# Minibinder contacts on a Planctomycetaceae carboxypeptidase regulatory-like domain

A tryptophan, large and aromatic among mostly small side chains, marked one end of the site on this target, a carboxypeptidase regulatory-like domain-containing protein from Planctomycetaceae. The structures described here were computed rather than measured, so every effect on binding is a prediction.

Target sequence: MALIAGCGSVDSWTKSLPDTIEAGGYVTLNSVPVEGASVVFAPVDGKYAATGVTNSSGYFELKAFPSKSGAVPGNYKVGVMQTVQFDDSGKAFDPGEDSEHHDAATASVGWKNALPDRYKSPETSGLTASIPDGGTTEIKIELMP

Starting 63-residue minibinder: STIVVNRYLLNIFPVKDKKGKLKYYPLVFRRIKKDGKLSKDPELFQFDSEKELKKFIKKLKNQ

Here is the predicted structure of the unmutated complex.
């Protein structure tokens, strides 16, 4: 029996979340699928952003809320970034070589965006998308160098 | 922006309101695996203020 009398007002400030609908699509750079990219959909006239991560086919599925899948229908500005691990020479980091020799300095390991930086912010990307009331899995985010 | 805390990588997307003020902070939270690859199952968080975002990052540092 875990009833706590002092928590009786919690549901008075937690409104029902809006309905969401299945929403997803694909990210390409020069028509090549982009794997492992983080995507944000920032609403033009709504309240709820949605995010996702692309898989090996460049496909992403959106979530606006931790408790359920999908996004709120509406119009969005889109941001995309692909964070990759690199050393100072521009070579991909190989963690199997010697993981115990990481210096505190950043010279041995770094992280950078592998996509043009203009795309990382919904405000600078020039990318938009619409999620119809019936949902969609065919949103196309086509990036250029 | 990207922040690395212990074995976690955070992609943070500050969103501005119509007045140009930062409105909220959607983020994609991913774990860095031993092979250096990021987990494929991201966790999504949204914070209404920079204060709450910094509080979350502090919790991650203490793990």
């Amino acid at each position: 029996m875990a009833l706590i009398a002092g928590c009786g007002s919690v549901d008075s400030w937690t409104k029902s979340l809006p309905d969401t609908i299945e929403a997803g699509g694909y990210v390409t750079l020069n028509s090549v699928p982009v794997e492992g990219a983080s995507v944000v959909f920032a609403p033009v006239d709504g309240k709820y952003a949605a995010t996702g991560v692309t898989n090996s086919s460049g496909y992403f599925e959106l979530k606006a809320f931790p408790s359920k899948s999908g996004a709120v229908p509406g119009n969005y500005k889109v941001g995309v970034m692909q964070t990759v691990q690199f050393d100072d020479s521009g070579k991909a980091f190989d963690p199997g070589e010697d993981s115990e020799h990481h210096d505190a300095a950043t010279a041995s390991v770094g992280w950078k965006n592998a996509l043009p930086d203009r795309y990382k912010s919904p405000e600078t990307s020039g990318l938009t998308a619409s999620i119809p009331d019936g949902g969609t899995t065919e949103i196309k985010i086509e990036l250029m160098p | 922006s990207t922040i690395v805390v212990n074995r976690y990588l955070l992609n943070i997307f500050p969103v501005k309101d119509k007045k140009g003020k930062l409105k909220y902070y959607p983020l994609v939270f991913r774990r860095i695996k031993k092979d250096g690859k990021l987990s494929k199952d991201p966790e999504l968080f949204q914070f209404d203020s920079e204060k709450e975002l910094k509080k979350f990052i502090k919790k991650l540092k203490n793990q």

That tryptophan, W111, lay against the binder's V4, L9, I32 and L38. Nearby, the binder's T2 and N11 hydrogen-bonded to target T83, and its F13 rested on target S38, V40 and M81. In each round, a script mutated the working design, meaning the best one so far, and the variant was compared with it. Mutations always refer to the binder.

## The central sheet and its rim

In round 1, upon P26->A/R30->I, the complex was predicted to form less readily. Both positions lay on the binder's third strand. The P26 ring had covered target V40 and A49, whereas alanine found no lasting contact. R30 had hydrogen-bonded to the backbone of target G36, which an isoleucine side chain cannot do, and I30 only grazed target S38. The binder moved, adding some packing through F13 and P42 but losing the hydrogen bonds from T2 and N11 to target T83. This round alone could not divide the blame between the mutations.

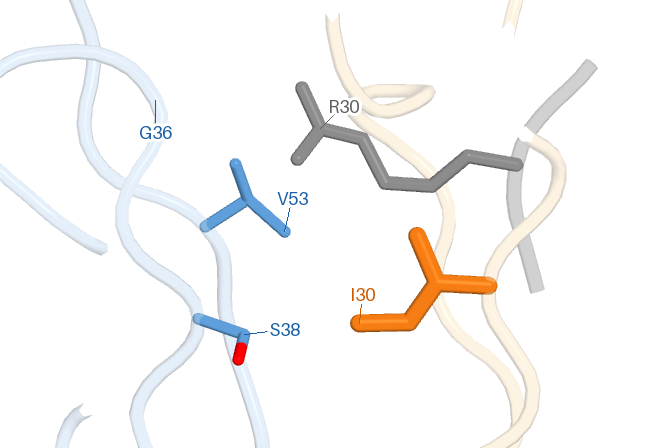
R30->I near target G36, S38 and V53, with the old side chain in gray, the new one in orange and target residues in blue. Throughout, dashed lines are the polar contacts of just the one model drawn; some don't hold up in repeat predictions, and the text doesn't count them.

With F13->M in round 2, the binder was expected to track the working design closely. On the second strand, methionine kept the phenylalanine's contacts with target V40 and M81, exchanging S38 for G79 and V80. A flexible nonpolar chain apparently served this patch about as well as a ring. The binder also shifted and lost the salt bridge between its K18 and target D45, along with the contact of its P26 with target A49.

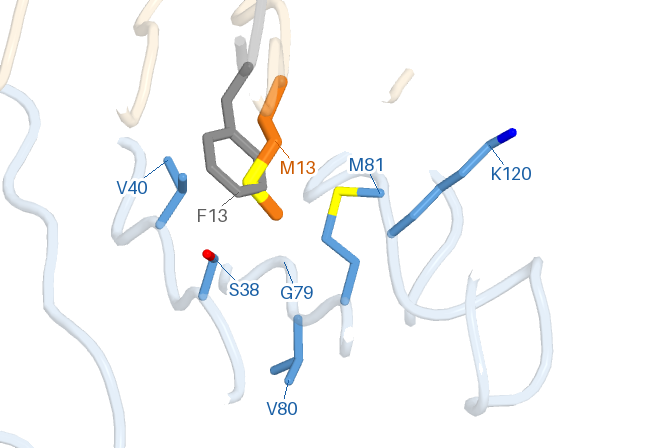
F13->M among target S38, V40, G79, V80 and M81.

The modelled binding of round 3's Q46->W variant paralleled that of the working design. Glutamine, on the fourth strand, had only brushed target K47 and A49. Tryptophan lay against target Y48 in a shifted pose, but an aromatic contact at this rim brought no net benefit.

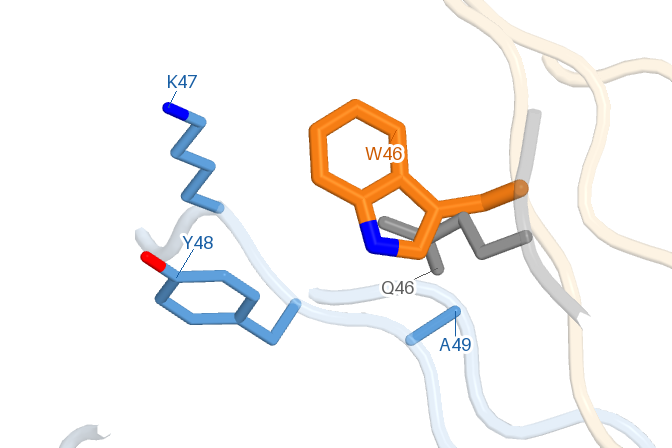
Q46->W beside target K47, Y48 and A49.

Y24->D, in round 4, left the predicted association essentially unaltered. The third-strand tyrosine had leaned on target A49, while the short, charged aspartate had no stable partner and the binder moved. The ring's contact therefore seemed dispensable, and the starting sequence remained the working design.

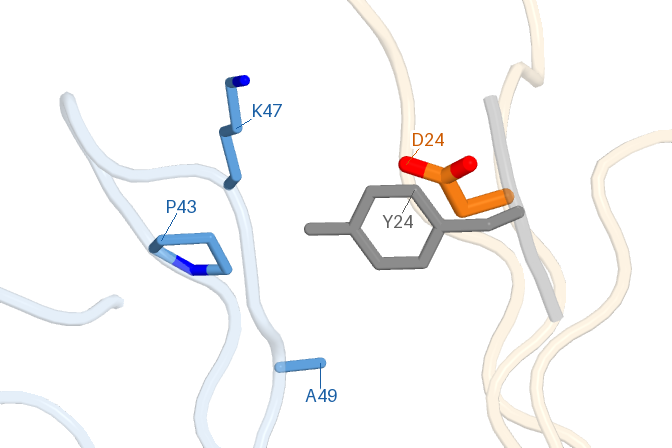
Y24->D near target P43, K47 and A49.

## The strands facing S38 and W111

In round 5, R30->I alone moved computed binding downward. The variant could not be placed confidently on the target, so its contacts were unknown. The mutation was thus harmful even without P26->A, plausibly because the starting pose relied on arginine's long, polar reach to the backbone of target G36.

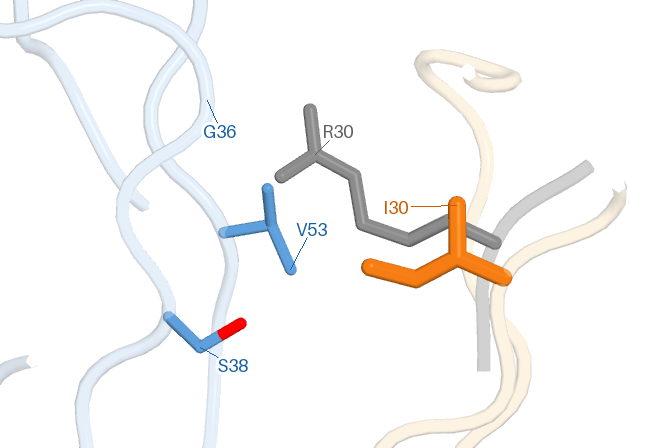
R30->I alongside target G36, S38 and V53.

Round 6's V28->Y/K34->W gave an interface predicted to be far worse than the working design's. V28 had fitted against target S38 and T51 from the third strand, and K34, in a loop, had made no regular contact. No reliable pose emerged. Tyrosine may have been too large for the valine's space, although the tryptophan's effect could not be separated from it.

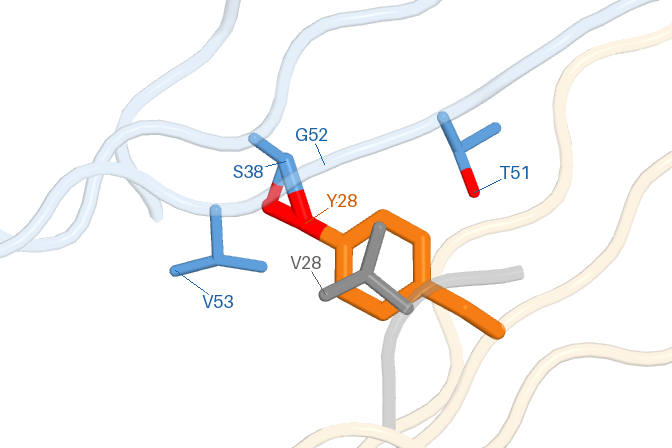
V28->Y facing target S38, T51, G52 and V53.

Upon L9->I/Y24->K in round 7, the modelled complex formed about as readily as before. Isoleucine preserved the second-strand leucine's packing against target T83 and W111, as might be expected of a similarly sized hydrocarbon. Lysine gave up the tyrosine's contact with target A49 and merely skimmed target K47. The salt bridge from binder K18 to target D45 disappeared again without an evident net cost.

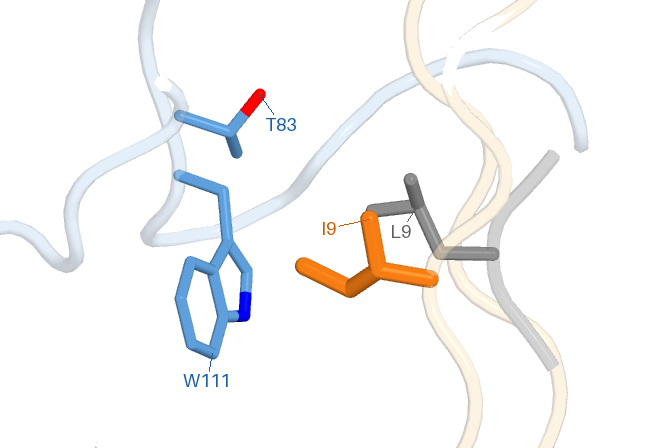
L9->I against target T83 and W111.

## Around T51, V53 and K63

A binder carrying L44->Q, in round 8, was expected to keep pace with the working design. Glutamine touched the same target residues, T51 and K63, as the fourth-strand leucine had. Both neighbors combine carbon atoms with polar groups, which may explain why an amide was acceptable.

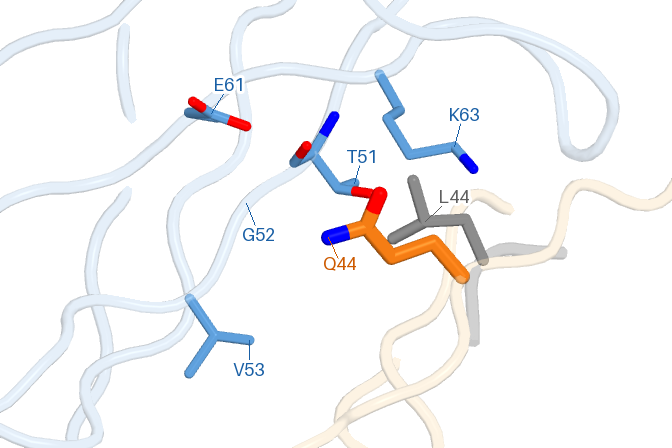
L44->Q near target T51, G52, V53 and K63.

In round 9, the L44->M/Q46->D variant also matched the working design in predicted binding. Methionine stayed on target T51 and traded K63 for G52. Aspartate, like the glutamine before it, scarcely reached target A49. Binder Y24 picked up a contact with target P43, but these small exchanges produced no overall gain.

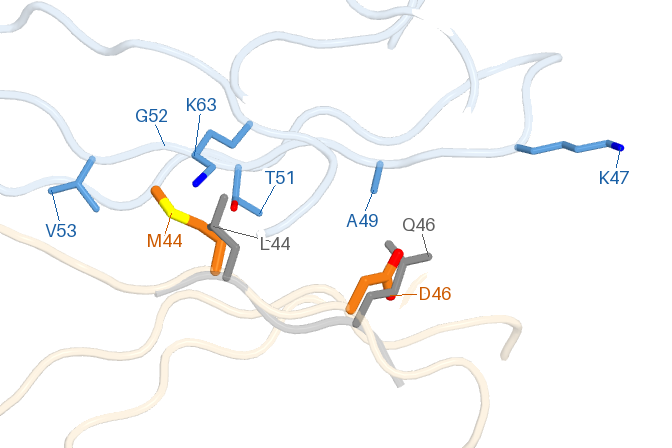
L44->M/Q46->D near target K47, A49, T51, G52 and K63.

Round 10's L44->E made little difference to the computed association. Glutamate retained the contact with target T51 and lost that with K63, forming no salt bridge despite their opposite charges. Nonpolar, neutral polar and acidic side chains had now all been tolerated here, each touching T51.

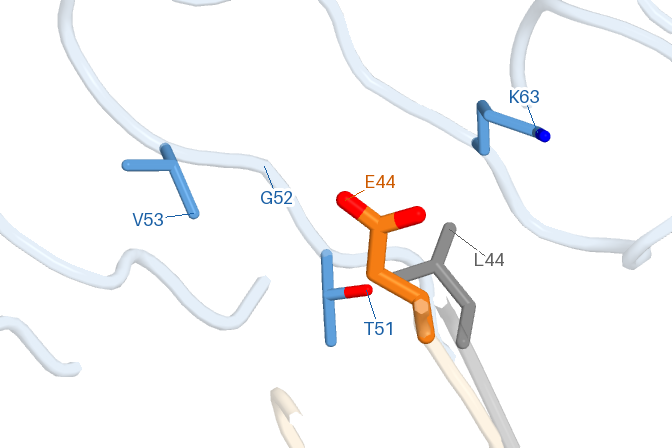
L44->E beside target T51, V53 and K63.

After P26->H/P42->K in round 11, predicted binding fell sharply. The prolines had supplied compact nonpolar contacts, P26 with target V40 and A49, and the loop residue P42 with target V53. The variant had no dependable pose. Larger polar side chains may have fitted poorly, or removing the prolines may have altered the backbone, and neither mutation was tested alone.

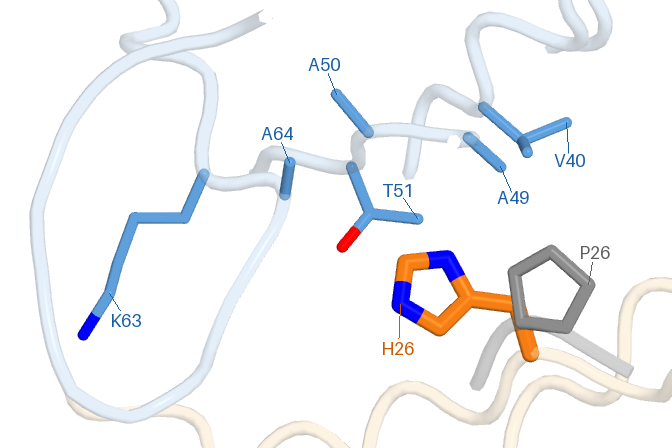
P26->H near target V40, A49, A50 and T51.

## The third strand and the binder's loops

Round 12 introduced P26->A/D35->G, and the predicted interface was better, making this variant the working design. Alanine again lost the proline's contacts with target V40 and A49. In the loop, where D35 had lacked a steady partner, glycine came lightly against target Q85, P95, G96 and D98.

The binder settled differently. Its P14 formed a backbone hydrogen bond to target S121, V15 moved from target A42 to P122, and Y25 reached target V40, while N11 and V28 stopped packing against target S38. Removing proline's constraint or adding glycine's flexibility may have allowed the rearrangement, but neither mutation could be credited separately.

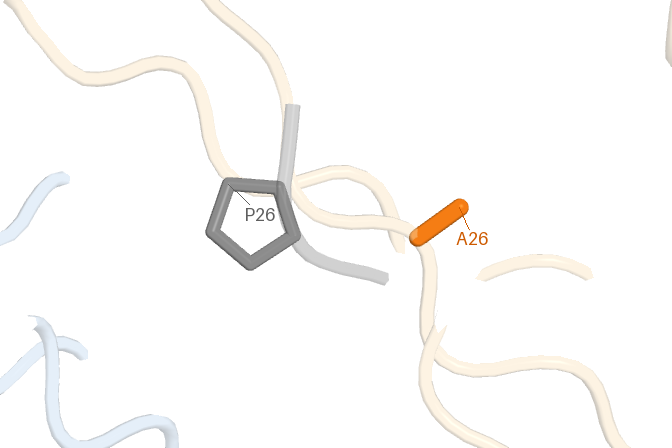
P26->A, with the old binder laid onto the new pose and no target residue near enough to be drawn.

Upon F29->R/K37->R in round 13, the complex was computed to form less readily. Arginine 29 still lay on target V53, as the third-strand phenylalanine had, while loop position 37 exchanged a glancing contact with target P95 for one with D94. The shifted binder gained salt bridges from K40 to target E35 and from D41 to target K63, but its L38 left target W111. The new charge pairs apparently did not make up for poorer nonpolar packing.

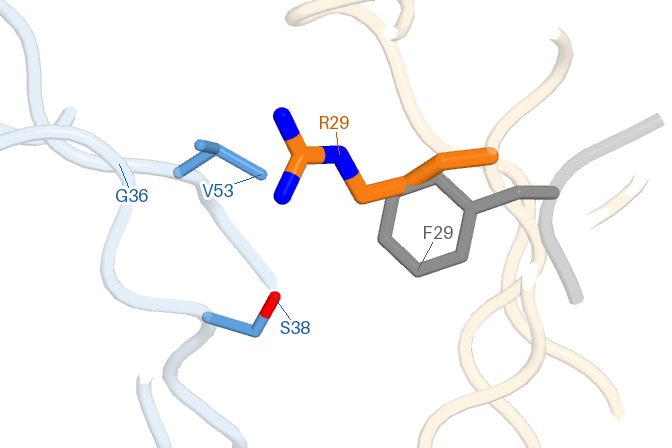
F29->R near target G36, S38 and V53.

With K18->E in round 14, the binder was expected to underperform the working design. The loop lysine had been only lightly touching target V44 and D45. Glutamate kept just the V44 contact, and the pose moved. Since losing the salt bridge had been tolerated earlier, repulsion from D45 was a plausible cause, though the sparse contacts did not establish it.

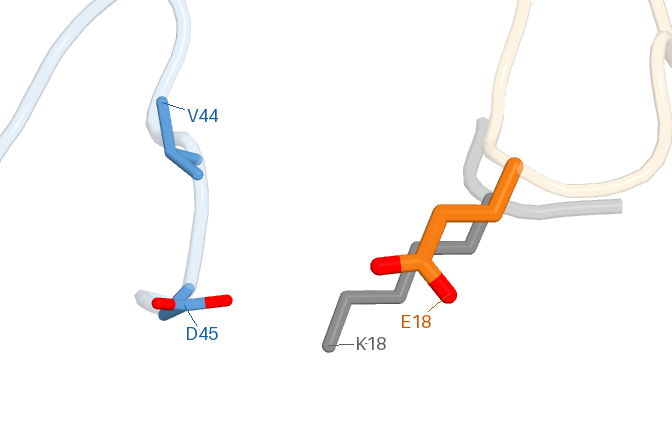
K18->E beside target V44 and D45.

Round 15's L9->F/R30->Q variant fell short of the working design in modelled binding. Phenylalanine touched target T83 and W111 just as leucine had. R30 no longer had a steady partner in this working design, and glutamine found none either. The binder shifted, perhaps to accommodate the ring, but the contacts did not explain the decline.

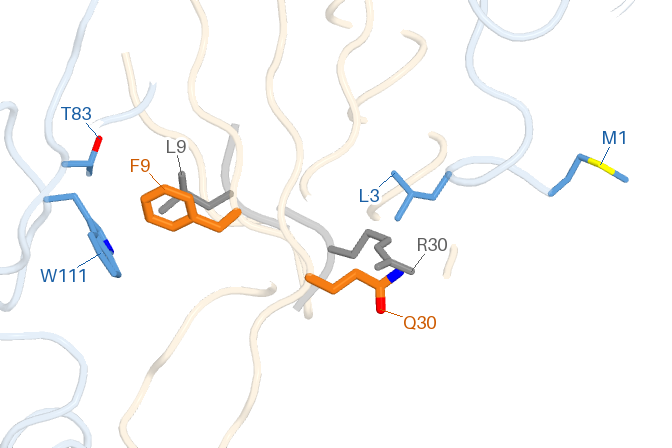
L9->F/R30->Q with target M1, L3, T83 and W111.

## The second strand and the target's S121–E123 loop

In round 16, V15->T greatly strengthened the predicted association and was carried forward into the working design. Threonine has nearly the shape of valine, with a hydroxyl replacing one methyl group. It kept the packing against target P122 and added a hydrogen bond to target E123, suiting a spot where a nonpolar ring adjoins an acidic residue. The pose adjusted, and binder D41 formed a salt bridge with target K63. This mutation alone accounted for the gain, probably through both the new hydrogen bond and the repositioning.

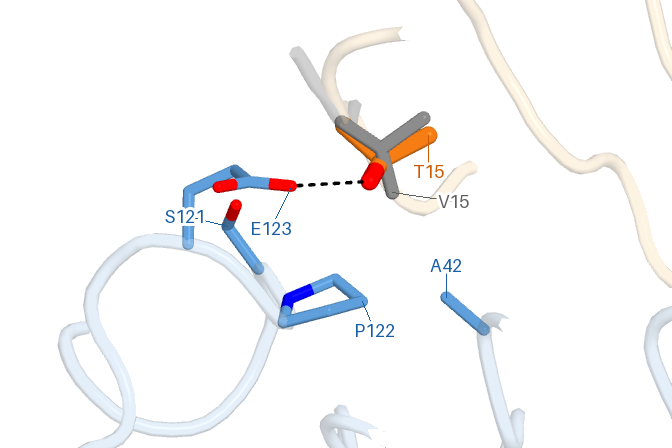
V15->T near target A42, S121, P122 and E123.

Computed binding dropped steeply after T15->L/K18->A in round 17. Leucine, larger and without a hydroxyl, lost both target P122 and E123 and lay on A42 instead. Alanine lost the hydrogen bond that K18 had by then been making to the backbone of target D45. As the binder moved, its Y25 left target A42 and its L44 left target A50. The result agreed with an important role for T15, although K18->A could also have contributed.

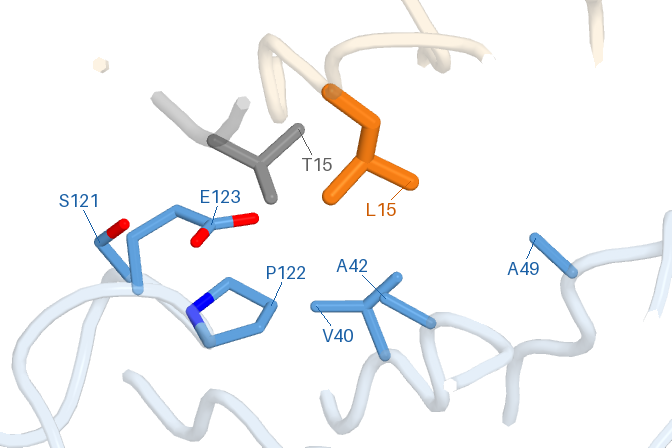
T15->L near target V40, A42, P122 and E123.

For K16->E in round 18, the interface was predicted to be about equal to the working design's. Both residues lay against target E123 and hydrogen-bonded to it through the binder's backbone. That bond does not require a particular side chain, which probably explained why bringing like charges together had little effect.

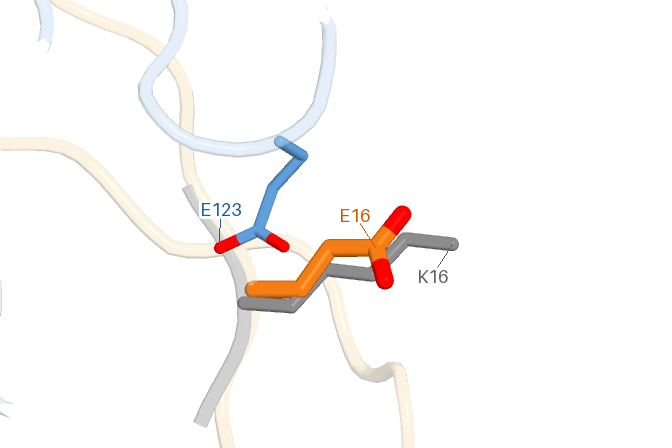
K16->E next to target E123.

Upon F13->Y/F29->T in round 19, the complex was expected to form far less readily. F13 had nestled among target S38, V40, G79, V80 and M81, and F29 had covered target V53. The variant yielded no trustworthy pose. Tyrosine may have forced a hydroxyl into a close, largely nonpolar space, and threonine offered much less surface for V53, but either could have been responsible.

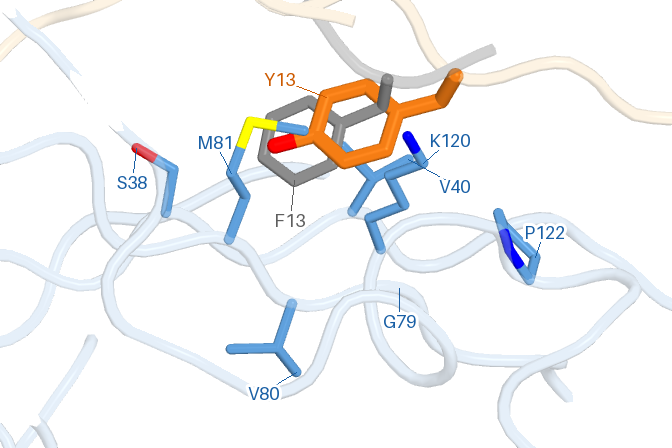
F13->Y among target S38, V40, G79, V80 and M81.

## The interface as a whole

The best design came from round 16 and carried V15->T/P26->A/D35->G. It was predicted to bind far better than the start, with a confidently modelled interface.

Final sequence: STIVVNRYLLNIFPTKDKKGKLKYYALVFRRIKKGGKLSKDPELFQFDSEKELKKFIKKLKNQ

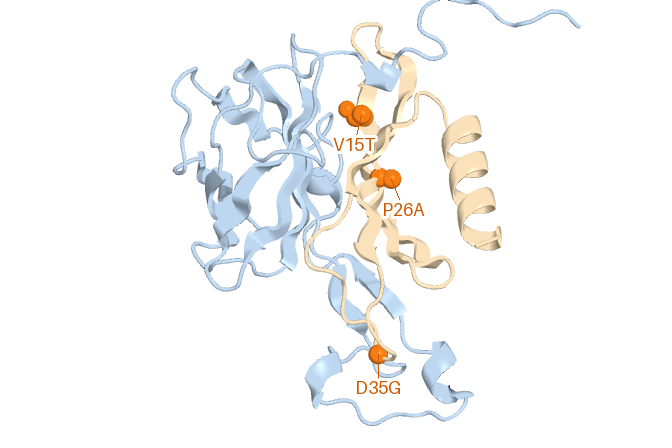
The final complex, with the target in pale blue, the binder in pale orange and side chains that differ from the start as orange spheres.

The predictions favored a nonpolar center bordered by hydrogen bonds. The clearest preference was for threonine at binder position 15, packing on target P122 and bonding to E123, flanked by backbone bonds from binder positions 14 and 16 to that same loop. Position 13 suited phenylalanine over target V40 and M81, with methionine comparable in the starting design. Target W111 was covered by aliphatic side chains at binder positions 9 and 38, and target T83 by hydrogen bonds from T2 and N11.

A26 and G35 were favored as a pair. In the final pose, the backbone of G35 bonded to target Q85, while binder Y25, L27 and F29 covered target V40, T51 and V53, respectively. Binder positions 16, 24, 44 and 46 tolerated varied chemistry, though the last three were tested only in the starting design.

The predictions argued against glutamate at binder position 18, near target D45, and against isoleucine at position 30 in the starting pose. More tentatively, because these mutations came in pairs, they disfavored leucine at 15, tyrosine at 13 or 28, phenylalanine at 9, and polar replacements for P26, F29 or P42.